# A nanobody against a phage tail tube protein

The target is a phage tail tube protein from Lysinibacillus: MIFNFKDSVSVVGGIILTGFMDGTPVEAEKNEDTFSQHVGADGAVTYNESADETGTFTFTLKQDSSVLPMLDALLKSKEPFNVSITDSKRKKRVSGLNCHFSKNPTFSRGAEVDAVEYTILAAQYKED

The starting nanobody, numbered sequentially along its chain: EVQLVESGGGLVQPGGSLRLSCAASGFTFSFYVMSWVRQAPGKGLEWIGRIFSGDVTEYNPSLESLVTISRDNSKNTLYLQMNSLRAEDTATYYCARDIVFLDYYDPFDFDYWGQGTTVTVSS

The two are predicted to dock like this:
């Protein structure tokens, strides 16, 4: 699920995120389909429910975002945290429970530093 | 191990001001959203507002003009400033560690609460 920043609030642990890159700076998705469908040779349909409740959040921020030091402190702490993304106009919410950063952020250096991308894995991913 | 201890309650005259404090320990305070909640005698809980780690605040619209929430992460302390107090603001005030789920089924989704401090607004 991709959110437009303008009408949504993203919270990582206790941190409300600001300073997003343009384009698609917020992505959230469940890692596996909830059900898969099998159609037998006789036309009978079987549904399989995945036990995988995990999800992935990707946040892309400007290098000068004021929240980077707090995000980096949270990453280095290795403490679990929760993630919430709320679109108040559309009453959509995506949440992740028992989350960790999957890796160090991706980050460019040079004459211009454009973006920092954080990848977060959730043990339990839920869309409302 | 997580502890939240409110202080600063007491008797105040109508129109007066009061600042409450909440001392936090047993967790990394700066990583958490904190909320203030109150309960008037014989009434239900009323959410006052919350403050994020970066000092962004969100308030109950009915109280927004009367209150200011702040925090000092270096002192692990949450504050509630209340102004122009009225008799109806008489309540026990609690700080709480906020999970920040705007849960349709649980609007007070907090995992730890303080013991509360009582504010009485009376002449």

All structures and binding effects described here are computed predictions; none has been measured.

## CDR2 and the CDR3 backbone

V56I+V100G scores far above the starting design and becomes the running best. In CDR2, I56 rests on target I16, as valine did. In CDR3, G100 gives up valine's contact with target V11 and hydrogen-bonds through its backbone to target S84. The binder shifts, bringing I99 onto target L97 and F101 onto target I85 and V94. Glycine may let the loop settle against these strands, though neither substitution is tested alone.

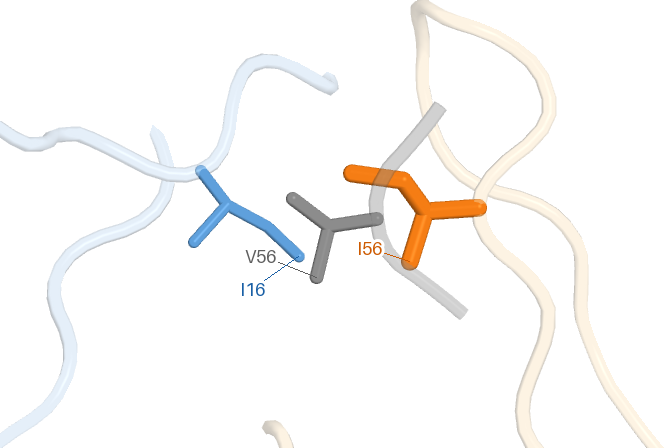
V56I beside target I16, with the old side chain gray, the new one orange and the target blue. Only one of the repeated predictions is pictured each time, with dashes for its possible hydrogen bonds; some don't hold up in repeat predictions, and the text doesn't count them.

G54L scores above the running best and is carried forward. Glycine had no stable partner, whereas leucine reaches M70 on a target helix, plausibly burying more hydrophobic surface. Binder D111 also gains a hydrogen bond to target N82.

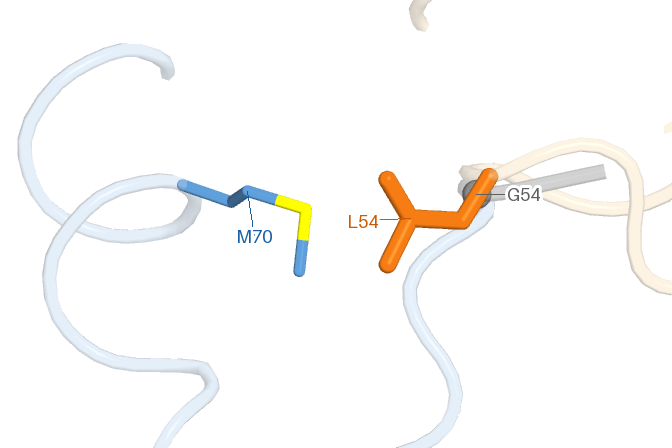
G54L with target M70.

## CDR3 along the target's strands

G100V+Y104F scores far below the running best. V100 regains target V11 and keeps its backbone bond to target S84, while F104 only grazes target R93, where tyrosine had packed. The binder moves, and its Y32 leaves target F81 and N82. Valine may favor a poorer seating, but its effect cannot be separated from that of Y104F.

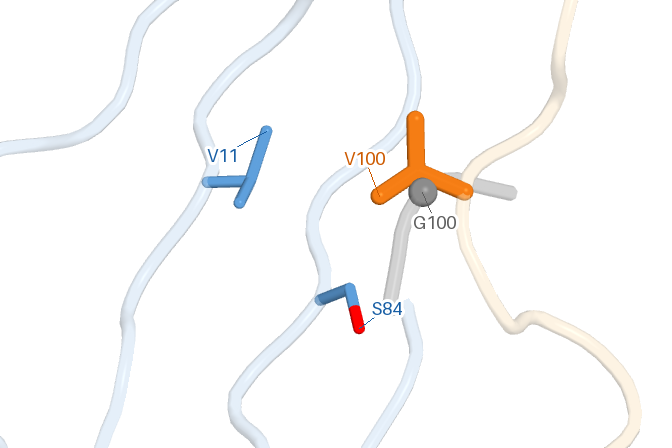
G100V with target V11 and S84.

D109E scores below the running best. Aspartate sat near the like charge of target D128, and glutamate finds no lasting partner. Any relief of repulsion seems outweighed by a shift that again pulls Y32 off target F81 and N82.

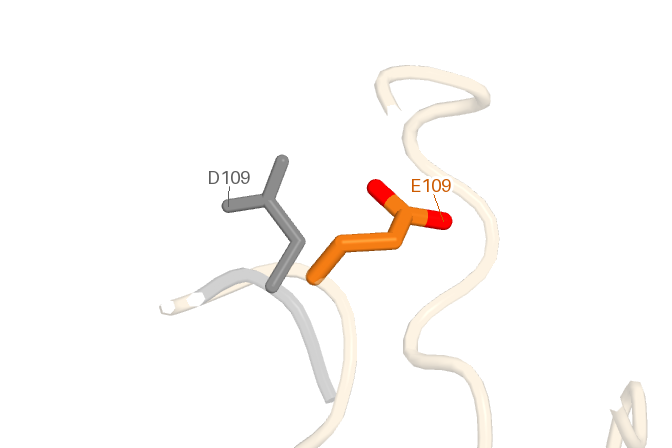
D109E, with the old binder laid onto the new pose.

With F101E, the candidate scores far below the running best. Phenylalanine lay across target S84, I85, R93, V94 and S95; with glutamate, the binder cannot be placed reliably. This single substitution suggests that the ring is an anchor, covering a stretch of strand that a flexible, charged side chain cannot.

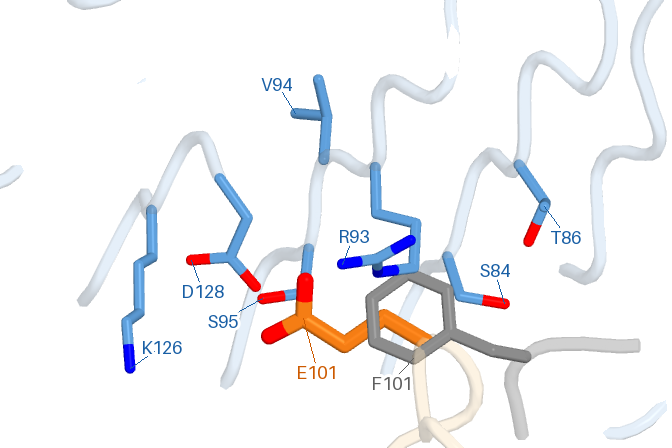
F101E laid onto the earlier pose, near target S84, R93, V94 and S95.

## CDR1 and its CDR3 neighbors

Y32N+D55G+L102F scores below the running best. Y32 hydrogen-bonded to the target's P80 backbone and lay against its F81 and N82; the shorter asparagine merely brushes target G14. Position 55 has no steady partner either way. In a shifted pose, F102 trades leucine's contact with target V9 for target N82, V83 and S84, plus a backbone bond to target R93, while G100 loses its bond.

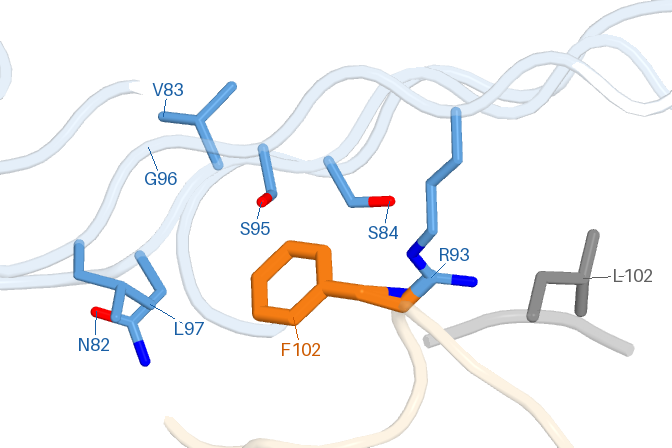
L102F with target N82, V83, S84 and R93, the old binder laid onto the new pose.

Y32Q+F108L also scores below the running best. Glutamine only skims target G13, P80 and N82. Since neither residue at 108 holds a target contact, losing tyrosine's ring and hydrogen bond is the likelier cause.

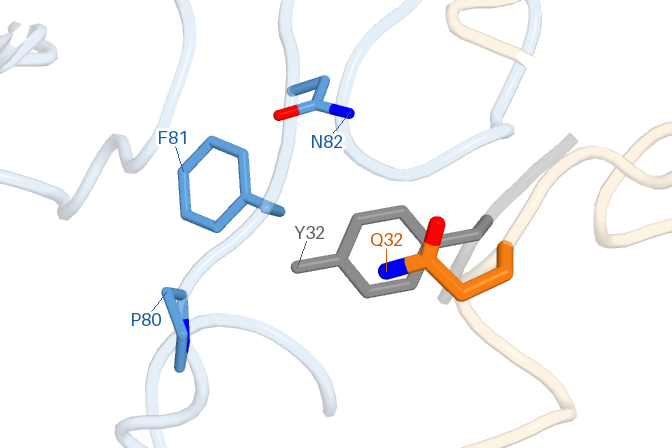
Y32Q with target P80, F81 and N82.

The candidate D98E scores below the running best. Aspartate scarcely reached target N82, and glutamate holds nothing, so local contacts explain little. The cost may be indirect, as the binder shifts and Y32 loses target P80, F81 and N82.

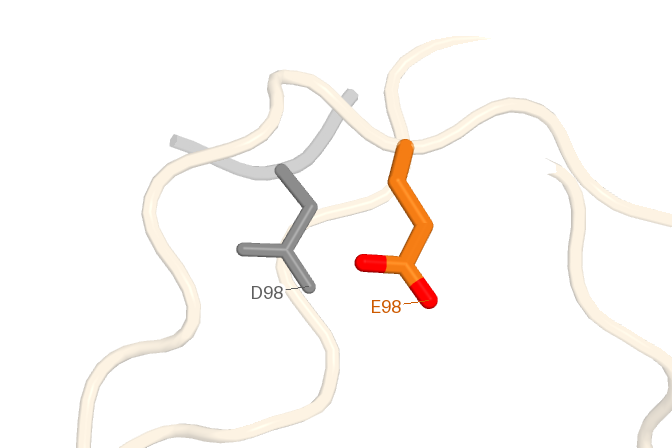
D98E in close-up.

T28N+F31S+Y104E scores far below the running best. F31 lay on target L74, S77 and E79; in the displaced binder, serine instead meets target M70 and pairs backbones with target I16. Residue 28 drifts from the fringe of target E79 to that of target M70, and E104 loses target R93 despite its complementary charge. Removing the F31 ring may unseat CDR1 from the helix.

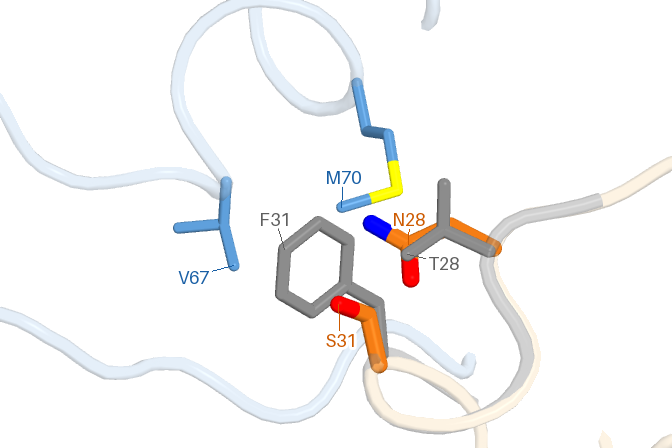
F31S and T28N with target V67 and M70, the old binder laid onto the new pose.

F31Y+F101V+L102D scores far below the running best and yields no trustworthy complex. It adds a hydroxyl by target L74, shrinks the side chain covering the strands, and puts a charge where leucine met target V9. Losing F101 could suffice, but all three may contribute.

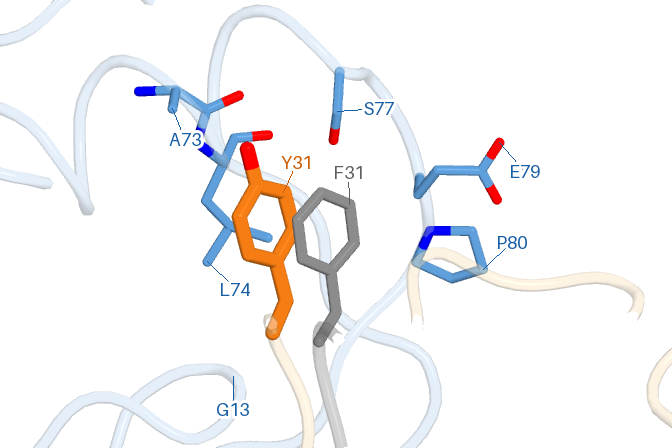
F31Y with target L74, S77 and E79.

For F31S+I99N+G100T, the score is again far below the running best, and the binder's position is uncertain. Polar residues replace the hydrophobic partners of target L74 and L97, and branched threonine may constrain the backbone that bonded to target S84.

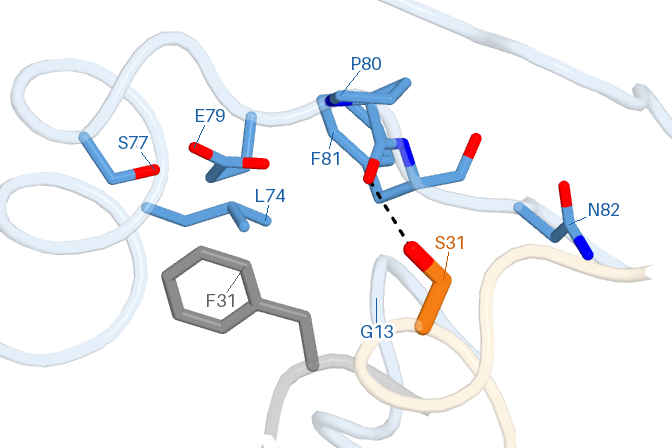
F31S with target L74, S77 and E79.

I99Q+Y104E scores far below the running best. Glutamine only grazes target N82 and L97, where isoleucine sat firmly against the leucine, and glutamate lets go of target R93. Y32 and L54 lose their packing too, so the cost of these polar replacements probably spreads across the loops.

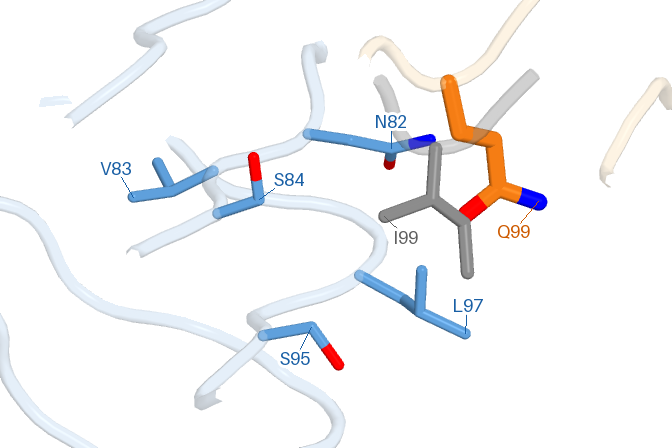
I99Q with target N82 and L97.

With Y32N+Y104F, the score falls below the running best. N32 exchanges target P80, F81 and N82 for a faint touch on target G13, and F104 is off target R93. F31 slides from target S77 and E79 toward target M70 and A73, suggesting that Y32 helps position its neighbor.

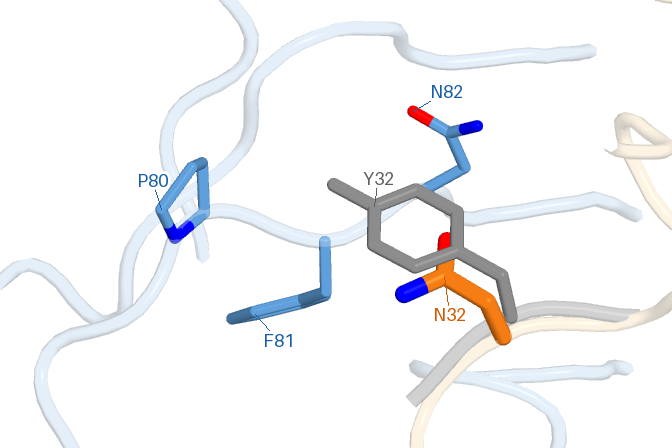
Y32N with target P80, F81 and N82.

## Around target V9 and N82

Y32N+I99L+L102Y scores below the running best. N32 keeps none of tyrosine's contacts, and L99 swaps packing on target L97 for a backbone bond to target N82. Y102 retains target V9 and adds backbone bonds to target S84 and T86. Losses at 32 and 99 could be masking a gain at 102.

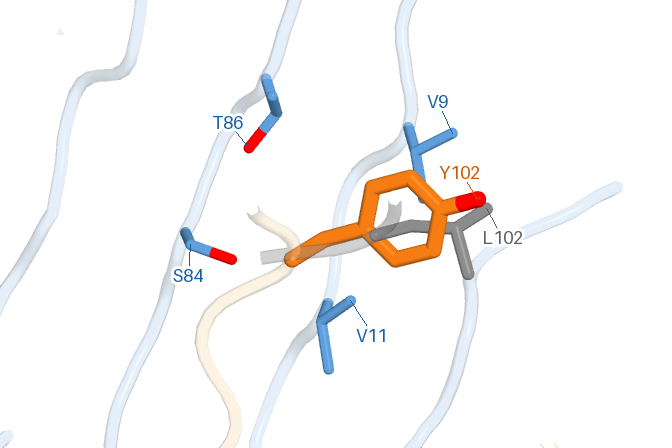
L102Y with target V9, S84 and T86.

Y32T+L54I+D111T likewise scores below the running best. I54 still meets target M70, but T32 loses the patch around target F81, T111 loses the bond to target N82, and the binder shifts. The threonines, apparently unable to reach those partners, are the likelier culprits.

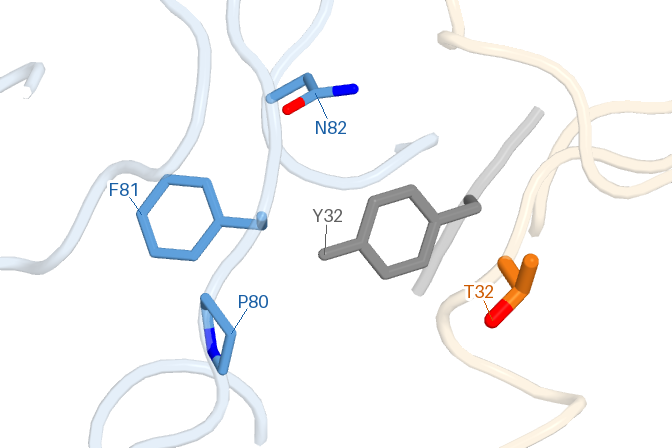
Y32T with target P80, F81 and N82.

L102Y+Y104F+D111E scores above the running best and replaces it. Y102 keeps leucine's contact with target V9, extends to target I16 and makes a backbone bond to target T86. E111 preserves the bond to target N82, while F104 gives up target R93, so that packing is dispensable here. The broader reach at 102, this time with Y32 intact, is a plausible but unisolated source of the gain.

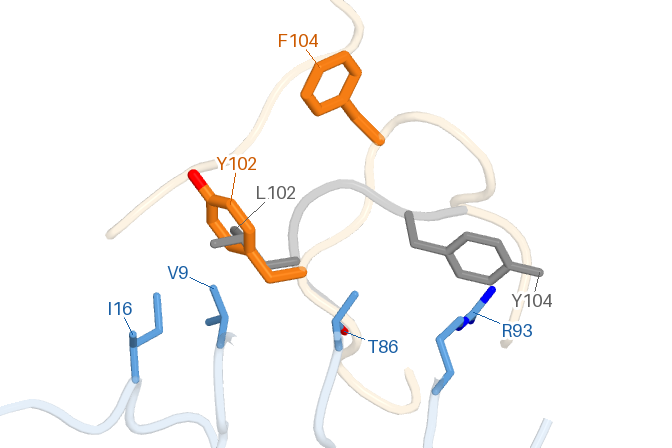
L102Y and Y104F with target V9, I16, T86 and R93.

F31L+S53G+Y102W scores far below the new running best. L31 loses the ring's seat on the helix, only brushing target G13, G14 and S77. G53 keeps the backbone pairing with target G14 but lacks serine's additional bond there and its contact with target I15. W102 keeps tyrosine's contacts, adding packing on target T86 and a backbone bond to target R93. That seems not to compensate for a shift that breaks the hydrogen bonds of Y32, G100 and E111.

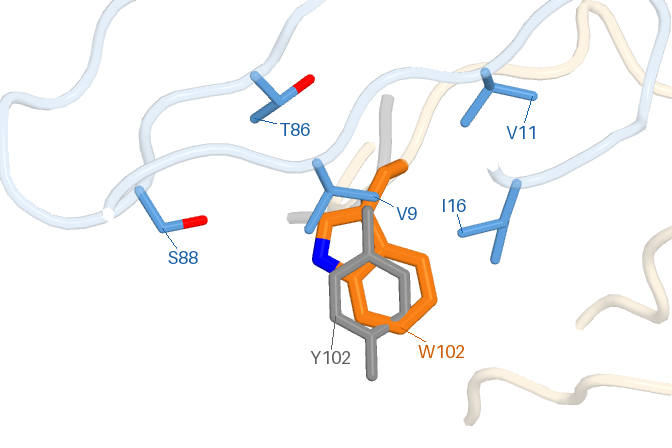
Y102W with target V9, I16 and T86.

## The whole interface

The overall best carries G54L+V56I+V100G+L102Y+Y104F+D111E. It scores far above the start, with a confidently predicted interface.

Its sequence: EVQLVESGGGLVQPGGSLRLSCAASGFTFSFYVMSWVRQAPGKGLEWIGRIFSLDITEYNPSLESLVTISRDNSKNTLYLQMNSLRAEDTATYYCARDIGFYDFYDPFDFEYWGQGTTVTVSS

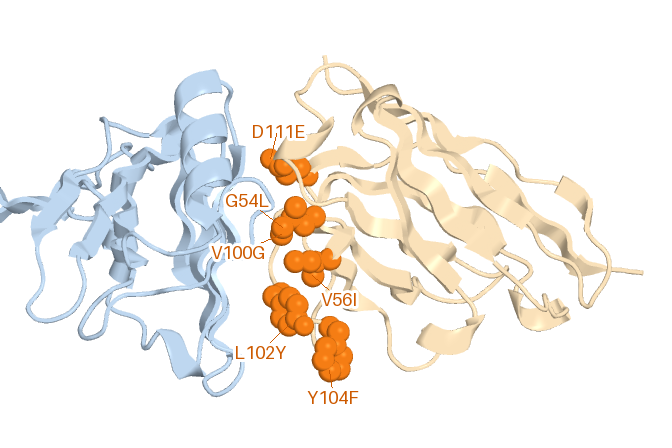
The final complex, with the target pale blue, the binder pale orange and side chains that differ from the start as orange spheres.

Along the target's strands, the predictions favor a hydrophobic, aromatic CDR3: I99 on target L97, F101 across target I85 and V94, and Y102 on target V9 and I16, with glycine at 100 probably letting the loop fit. Acidic residues complete the patch, E111 bonding to target N82, and D106 and D109 forming salt bridges with target R93.

In CDR1, they favor F31 against target L74 and S77, and Y32 with its ring on target F81 and a bond to the target's P80 backbone. In CDR2, they favor S53 bonded to target G14, leucine at 54 for target M70, and hydrophobic F52 and I56 on target I16. The preferences at 54 and 101 rest on single substitutions; the others are inferred from combinations or modelled contacts.

The predictions argue against shrinking the rings at 31, 32 and 101, placing polar residues at 99 or branched ones at 100, putting glutamate at 104, and lengthening D98 or D109. A new local contact is seldom predicted to pay if the binder must give up the seating of Y32 or F101.